# Tuning a minibinder against a ribosomal protein acetyltransferase

The target was the [SSU ribosomal protein S18P]-alanine acetyltransferase of Umboniibacter, or possibly one domain of it: MDSSALEGYKFTVLHESHFEAVKGLEQGSHSHPWSNANILSALCSTRTQVLGFLDPQSELAAYAVFDSVLDEITLQNIAVDLGHRRKGLAYKLIESAWSIFPNTTTQFLEVRESNTSAISLYEKLGFVEVGVRNNYYPCDRKGREDAIIMALTRLDD

The starting design was an 86-residue minibinder: NFVEILKRLLKRSGFSDDQIERIIKRLLKILEKLVRFQMRQQLEEEEKSEDKEESEDEKAEELEKIVESQKEVVIKQLEKWLKRRQ

Here is the predicted structure of the unmutated complex.
């Protein structure tokens, strides 16, 4: 695992024992947080991996949930604690997924069209828009919002 | 043609013939995945409509349109990947 770039943060794979930490960060980060059952399923499932960064006090600073099928992974959820943002944690979580899933050739994700900061991050990582799902996400304010579908391809060994 | 465009981009970037062959195979697999993903999305949309029926000719035209659009996506992915290696 590449350990460069993030001074003082420790990359780790999260397990069921991290449930309370993931729950807390999820509730603080998303307007439509995952249920407890979905969080536990992600932490316990053989087809998912939950990747995280711990801060210097060993508190959870960020995590990402990946579902793996054959040579594809899907980023299903990602959160960075408010106090740890703008340090490249989300970038490094997604980049590290290649090492965790060495047979993977493609990453997929879905993102709200209004989430311009996340889309910018994904474009910086090399993701390209591949489709749109109209009115996919519920919107707190009014109506529904499109999902942008993006893919990132590994072209070298 | 599409494969020749990919080969030319890779050749200009200095890849060996063996590397080009491997990268092309991966790019074609990615095209297949993207097309399959789009077809899945379209099927879900049709199921919600339920009163929509398409002829075999219309289905073939729609598939061809999807394939051509995803070829452009694959070219963009390759170009973006090549720029990051500079």
């Amino acid at each position: 695992m590449d350990s460069s770039a993030l001074e003082g943060y420790k990359f780790t794979v999260l397990h069921e024992s991290h449930f309370e930490a993931v729950k807390g960060l999820e509730q603080g980060s998303h307007s439509h947080p995952w249920s407890n059952a979905n969080i536990l399923s992600a932490l316990c499932s053989t087809r998912t991996q939950v990747l995280g960064f711990l801060d210097p006090q060993s508190e959870l600073a960020a995590y990402a949930v990946f579902d793996s099928v054959l040579d594809e992974i899907t980023l299903q959820n990602i959160a960075v604690d408010l106090g740890h943002r703008r340090k490249g944690l989300a970038y490094k979580l997604i980049e590290s997924a290649w090492s965790i899933f060495p047979n993977t050739t493609t990453q997929f994700l879905e993102v709200r069209e209004s989430n311009t900061s996340a889309i910018s991050l994904y474009e910086k990582l090399g993701f390209v828009e591949v489709g749109v799902r109209n009115n996919y996400y519920p919107c707190d304010r009014k109506g529904r919002e499109d999902a942008i579908i993006m893919a990132l391809t590994r072209l070298d060994d | 043609n599409f494969v020749e465009i990919l080969k030319r981009l890779l050749k200009r970037s200095g890849f060996s013939d063996d590397q080009i062959e491997r990268i092309i195979k991966r790019l074609l697999k990615i095209l297949e995945k993207l097309v399959r993903f789009q077809m899945r999305q379209q099927l879900e949309e049709e199921e919600k409509s339920e009163d929509k029926e398409e002829s075999e000719d219309e289905k073939a035209e729609e598939l061809e349109k999807i394939v051509e659009s995803q070829k452009e996506v694959v070219i963009k992915q390759l170009e973006k990947w090549l720029k990051r290696r500079q």

All structures and effects on binding here were computed predictions, best read as reasonable guesses rather than measurements.

The binder laid its second and third helices across the target's strands and C-terminal tail. On helix 2, Ile30, Leu34 and Phe37 covered target Thr153, Phe108, Val130 and Ile149. Nearby, binder Arg22 and Arg26 paired with target Asp157, and binder Lys33 with target Asp71 and Glu72. On helix 3, Gln77 and Lys80 met target Val128, while binder Trp81 rested on the tail. Each trial mutated the best design so far, called the incumbent.

## 1. Positions 10 and 77

With alanine in place of Leu10 and phenylalanine in place of Gln77, the design was predicted to bind about as favorably as the incumbent. Position 10, on helix 1, had no lasting target contact either way. Phe77 touched more of the target's strands but gave up a hydrogen bond to its Thr153, perhaps an even trade. Neither mutation was kept.

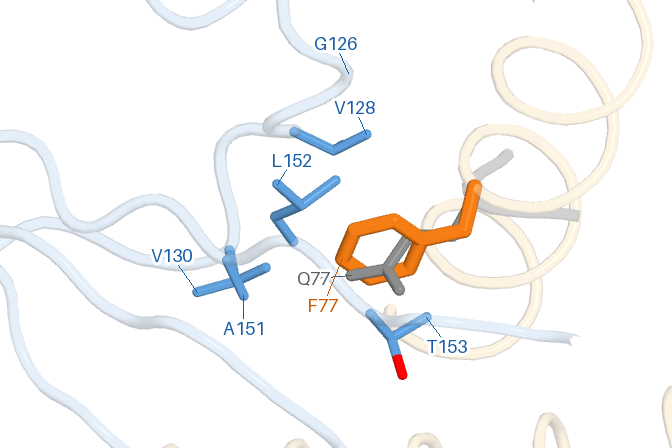
Phenylalanine (orange) in place of Gln77 (gray), with target residues including Val128, Val130 and Thr153 (blue). The close-ups each come from a single predicted structure, whose polar contacts are dashed; the description keeps to bonds found in a majority of the models.

## 2. Position 45

The predicted outcome of asparagine in place of Glu45 was essentially no change in binding. Neither side chain steadily engaged the target from this helix 2 site, so the charge probably mattered little. The incumbent stayed.

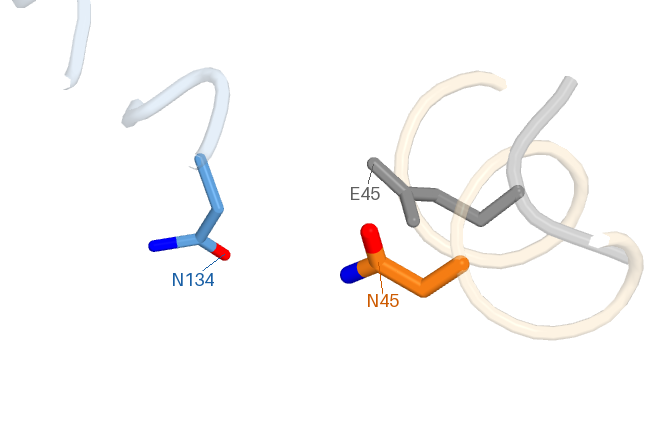
Asparagine in place of Glu45, with target Asn134.

## 3. Positions 41 and 85

Given tryptophan in place of Gln41 and lysine in place of Arg85, the binder was expected to hold the target much as before. On helix 2, Trp41 lost the hydrogen bond to target Arg133 but lay against it and target Glu110 and Ile149. On helix 3, Lys85 preserved the salt bridge to target Asp156. Neither was retained.

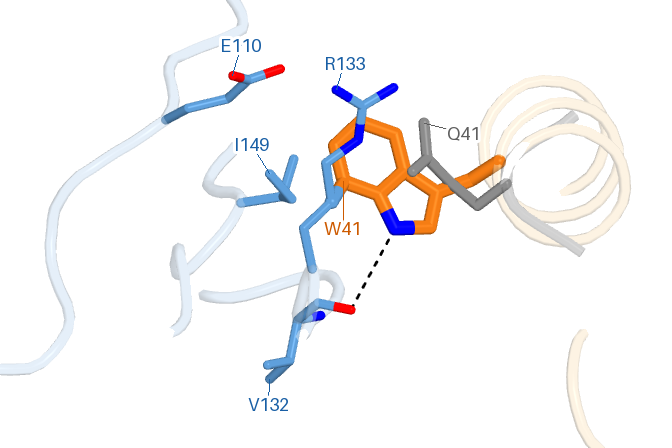
Tryptophan in place of Gln41, with target Glu110, Arg133 and Ile149.

## 4. Position 48

In the modelled complex, the variant with arginine in place of Lys48 bound about as well as the incumbent. The lysine, on helix 2, had no regular partner. Arginine brought its positive charge near the likewise positive target Arg133, at no evident cost, and was set aside.

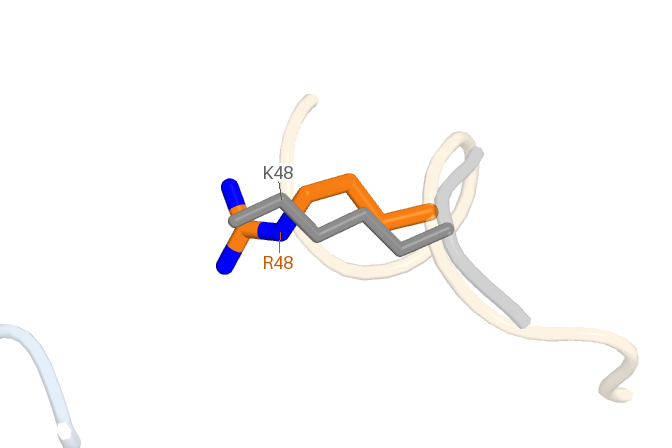
Arginine in place of Lys48, with no target residue near enough to draw.

## 5. Positions 33 and 80

The computed result of phenylalanine in place of Lys33 and arginine in place of Lys80 was a loss in binding. The variant could not be placed reliably, leaving its contacts unknown. Phenylalanine cannot replace Lys33's salt bridges to target Asp71 and Glu72, a plausible cause. However, Lys80 had hydrogen-bonded to the backbone of target Phe127, and either mutation could have been responsible. Both were dropped.

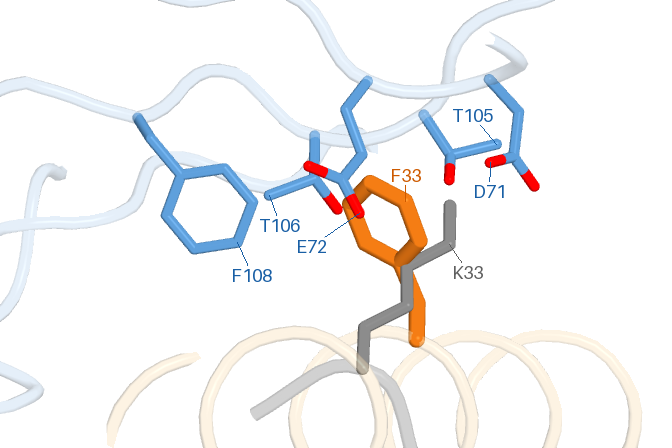
Phenylalanine in place of Lys33, with target Asp71, Glu72 and Thr105.

## 6. Position 36

With lysine in place of Arg36, the binder's predicted grip stayed about the same. Neither residue held a steady contact from this helix 2 position. Elsewhere, binder Arg85 lost its salt bridge to target Asp156, suggesting that link was dispensable. Arg36 remained.

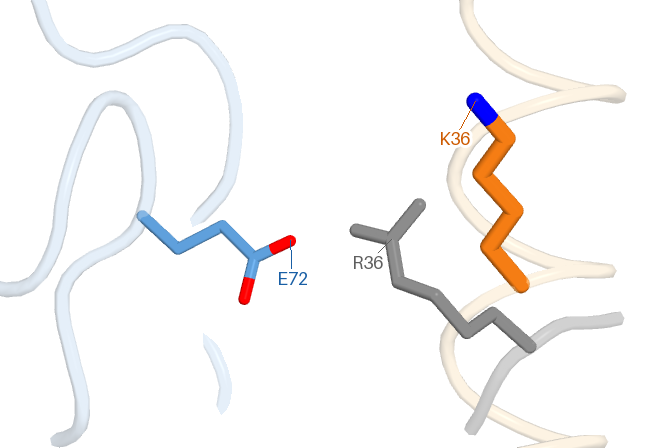
Lysine in place of Arg36, with target Glu72.

## 7. Position 22

The variant with lysine in place of Arg22 was modelled to bind about as favorably as the incumbent. The shorter side chain lost the salt bridge to target Asp157, and binder Gln41 let go of target Arg133. Neither interaction seemed essential, and the incumbent stood.

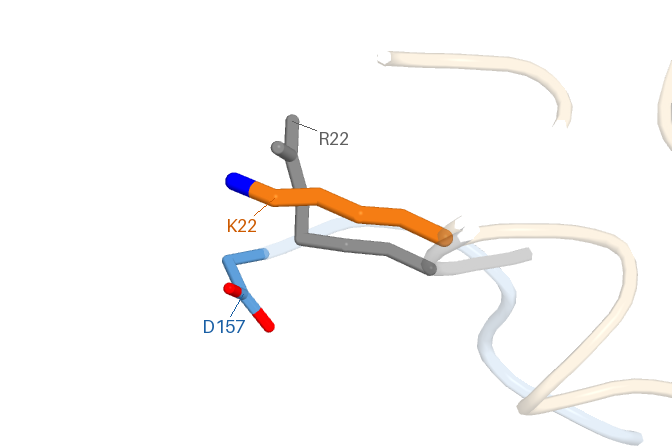
Lysine in place of Arg22, with target Asp157.

## 8. Position 23

Leucine in place of Ile23 made no appreciable difference to predicted engagement. Both isomers only grazed target Leu155 from helix 2, although binder Arg26 stopped packing against that residue. The mutation was not kept.

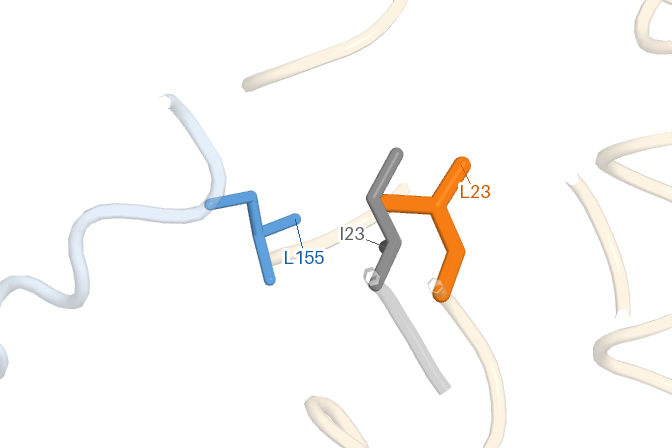
Leucine in place of Ile23, with target Leu155.

## 9. Positions 22 and 37

Once it carried lysine in place of Arg22 and glutamine in place of Phe37, the binder was predicted to bind much as before. Lys22 again missed target Asp157. Gln37 leaned on target Phe108, whereas the ring had met target Ile149, so an aromatic residue appeared optional here. Neither mutation went forward.

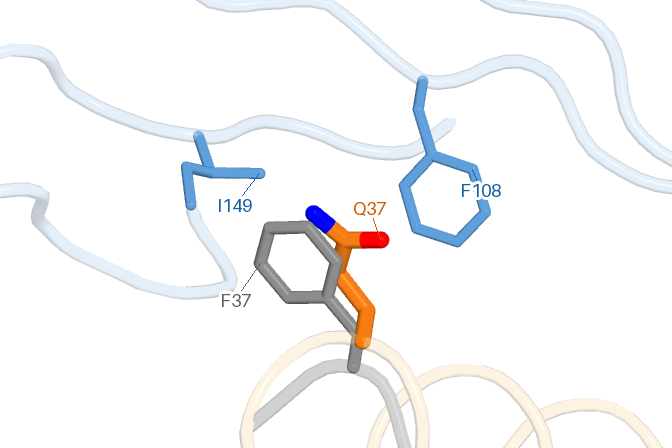
Glutamine in place of Phe37, with target Phe108 and Ile149.

## 10. Position 84

In the computed complex, methionine in place of Arg84 left binding about level with the incumbent's. Both side chains merely brushed target Leu125 and Gly126 from the end of helix 3, probably too lightly for their chemistry to matter. Arg84 stayed.

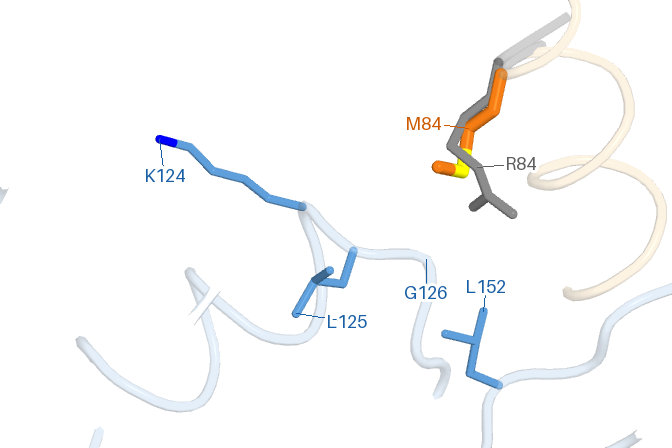
Methionine in place of Arg84, with target Lys124, Leu125 and Gly126.

## 11. Positions 36 and 37

The predicted effect on binding of tyrosine in place of Arg36 and tryptophan in place of Phe37 was negligible. Tyr36 found no stable partner, and Trp37 rested on target Ile149 just as the smaller ring had. The added bulk bought no new contact, and both were left behind.

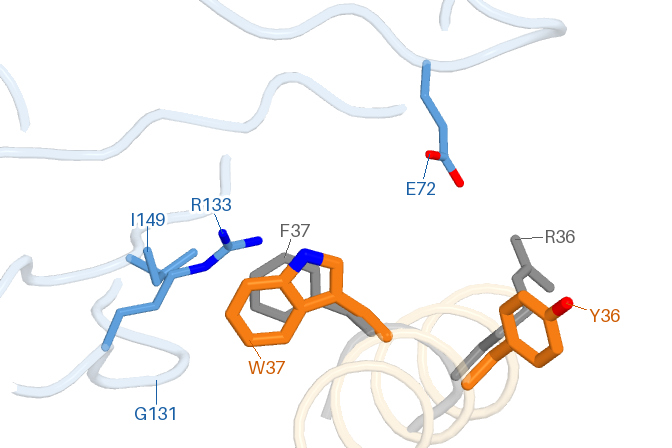
Tyrosine in place of Arg36 and tryptophan in place of Phe37, with target Glu72, Arg133 and Ile149.

## 12. Positions 30 and 84

With lysine in place of Ile30 and serine in place of Arg84, the binder was expected to bind more loosely. No trustworthy arrangement of the complex emerged. Ile30 had packed against target Thr153, where burying a charge could be costly. Arg84's tolerance of methionine pointed toward Lys30 as the cause, but serine was not tested alone. Both were rejected.

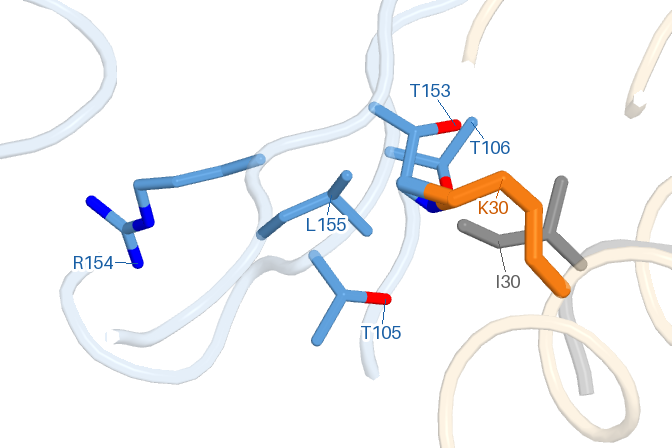
Lysine in place of Ile30, with target Thr106, Thr153 and Leu155.

## 13. Position 77

The variant with tyrosine in place of Gln77 was computed to bind about as well as the incumbent. Its ring spread over target Val128, Leu152, Thr153 and Leu155, with a hydrogen bond to the Thr153 backbone. Meanwhile binder Leu34 and Gln41 lost contact with target Phe108 and Arg133, respectively, possibly offsetting the gain. It was not adopted.

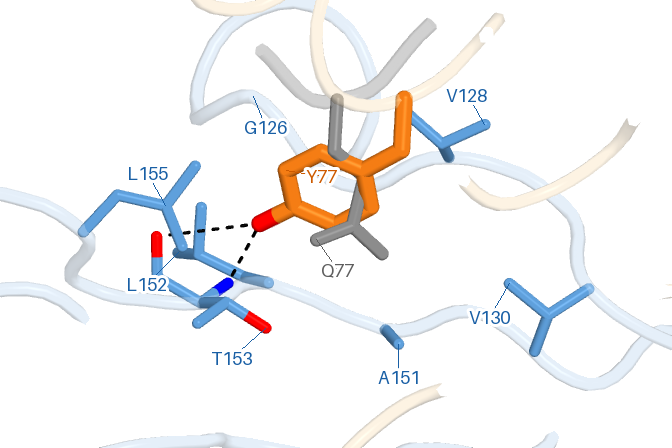
Tyrosine in place of Gln77, with target Val128, Leu152, Thr153 and Leu155.

## 14. Position 26

The outcome of isoleucine in place of Arg26 was a predicted loss of binding. Arginine had held the target's tail by packing on Leu155, hydrogen-bonding to the Asp156 backbone and pairing with Asp157. The variant's placement was too uncertain to read, but a short, uncharged side chain presumably could not supply those polar links. Arg26 stayed.

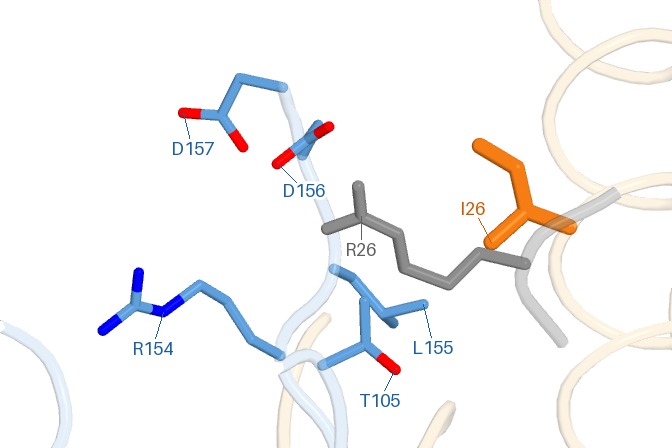
Isoleucine in place of Arg26, with target Leu155, Asp156 and Asp157.

## 15. Position 77

Given histidine in place of Gln77, the binder was predicted to hold on about as before. Histidine still touched target Val128 but lacked the hydrogen bond to target Thr153. Like the other rings tried here, it was tolerated but not kept.

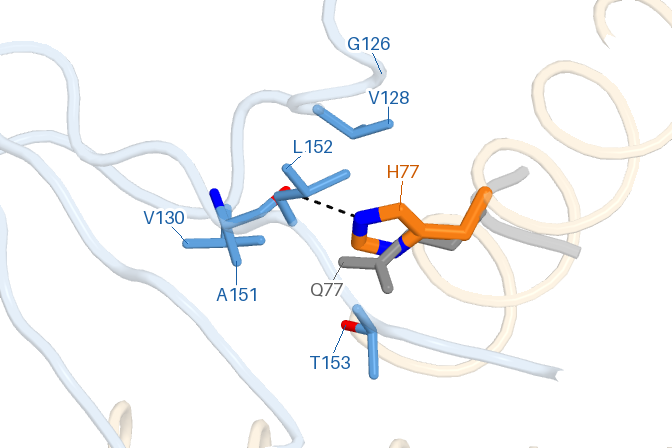
Histidine in place of Gln77, with target Val128 and Thr153.

## 16. Position 30

In the modelled complex, the variant with phenylalanine in place of Ile30 bound far more favorably than the incumbent. Isoleucine had reached only target Thr153, while the ring also covered target Thr106 and Ala151. These small, methyl-bearing strand residues likely left room that a larger hydrophobic group could fill. Binder Lys29 also gained a salt bridge to target Asp71, and binder Gln77 moved its hydrogen bond from target Thr153 to the backbone of target Gly126. This variant became the incumbent.

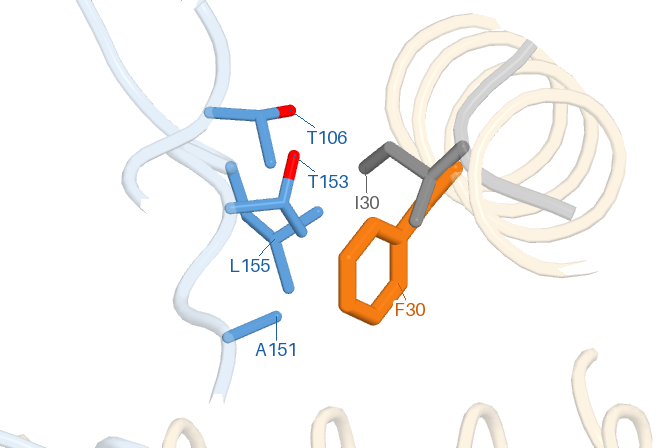
Phenylalanine in place of Ile30, with target Thr106, Ala151 and Thr153.

## 17. Positions 26 and 41

The computed outcome of lysine in place of Arg26 and valine in place of Gln41 was an improvement in binding. Lys26 kept its packing on target Leu155 and its bond to the target's Asp156 backbone, but lost the Leu155 backbone bond and Asp157 salt bridge. Val41 lay against target Arg133 without glutamine's hydrogen bond. These contacts did not explain the gain, and neither mutation could be credited alone. Both joined Phe30 in the incumbent.

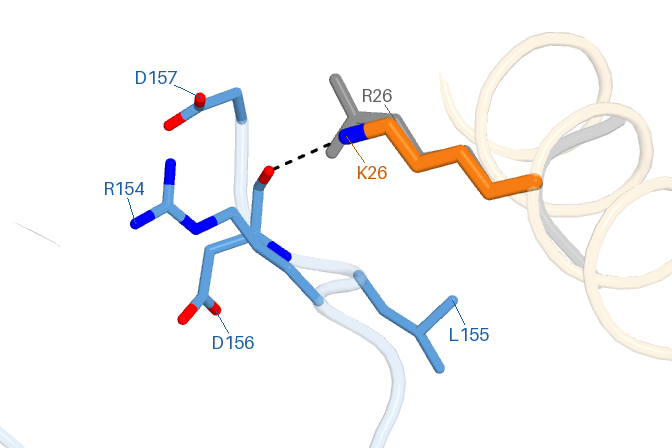
Lysine in place of Arg26, with target Leu155, Asp156 and Asp157.

## 18. Position 38

With methionine in place of Gln38, the binder was predicted to bind more tightly. Glutamine had hydrogen-bonded from helix 2 to the backbone of target Val130. Methionine instead settled across target Val130, Gly131 and Ile149, suggesting that this patch preferred a flexible, nonpolar partner. The mutation was kept.

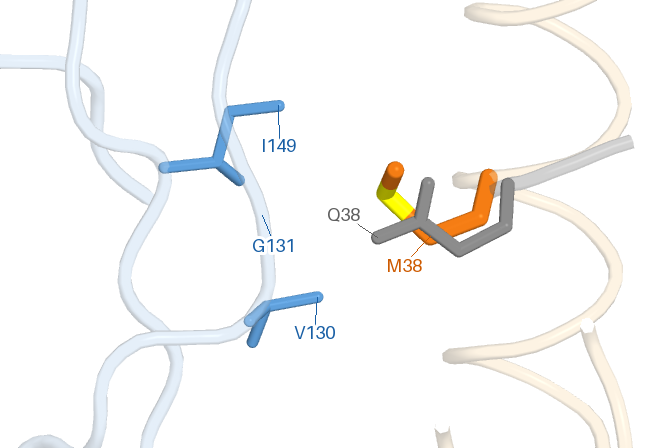
Methionine in place of Gln38, with target Val130, Gly131 and Ile149.

## What the predictions favored

The best design combined Lys26, Phe30, Met38 and Val41, and was predicted to bind far better than the start: NFVEILKRLLKRSGFSDDQIERIIKKLLKFLEKLVRFMMRVQLEEEEKSEDKEESEDEKAEELEKIVESQKEVVIKQLEKWLKRRQ

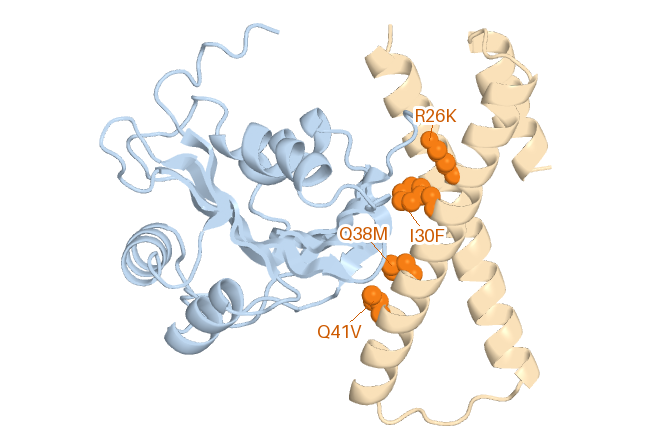
The final complex, with the target pale blue, the binder pale orange and side chains that differ from the start as orange spheres.

Above all, the predictions favored hydrophobic coverage of the target's strands by binder helix 2. That meant an aromatic ring at position 30 over target Thr106, Ala151 and Thr153, and methionine at 38 over target Val130 and Ile149, with the unchanged binder Leu34 between them.

Around that core, they favored long, positive side chains: at 33 beside target Asp71 and Glu72, and at 26 along the tail, where lysine did reach target Asp157 in the confidently predicted final interface. Valine at 41 was favored together with Lys26. Helix 3 contributed through Val73, Gln77, Lys80 and Trp81.

The predictions argued against a short hydrophobic residue at 26 and, less certainly because those mutations came in pairs, against adding a charge at 30 or removing one at 33. Larger rings at 37, 41 or 77 and swaps at the margins brought no predicted benefit, even when they added contacts.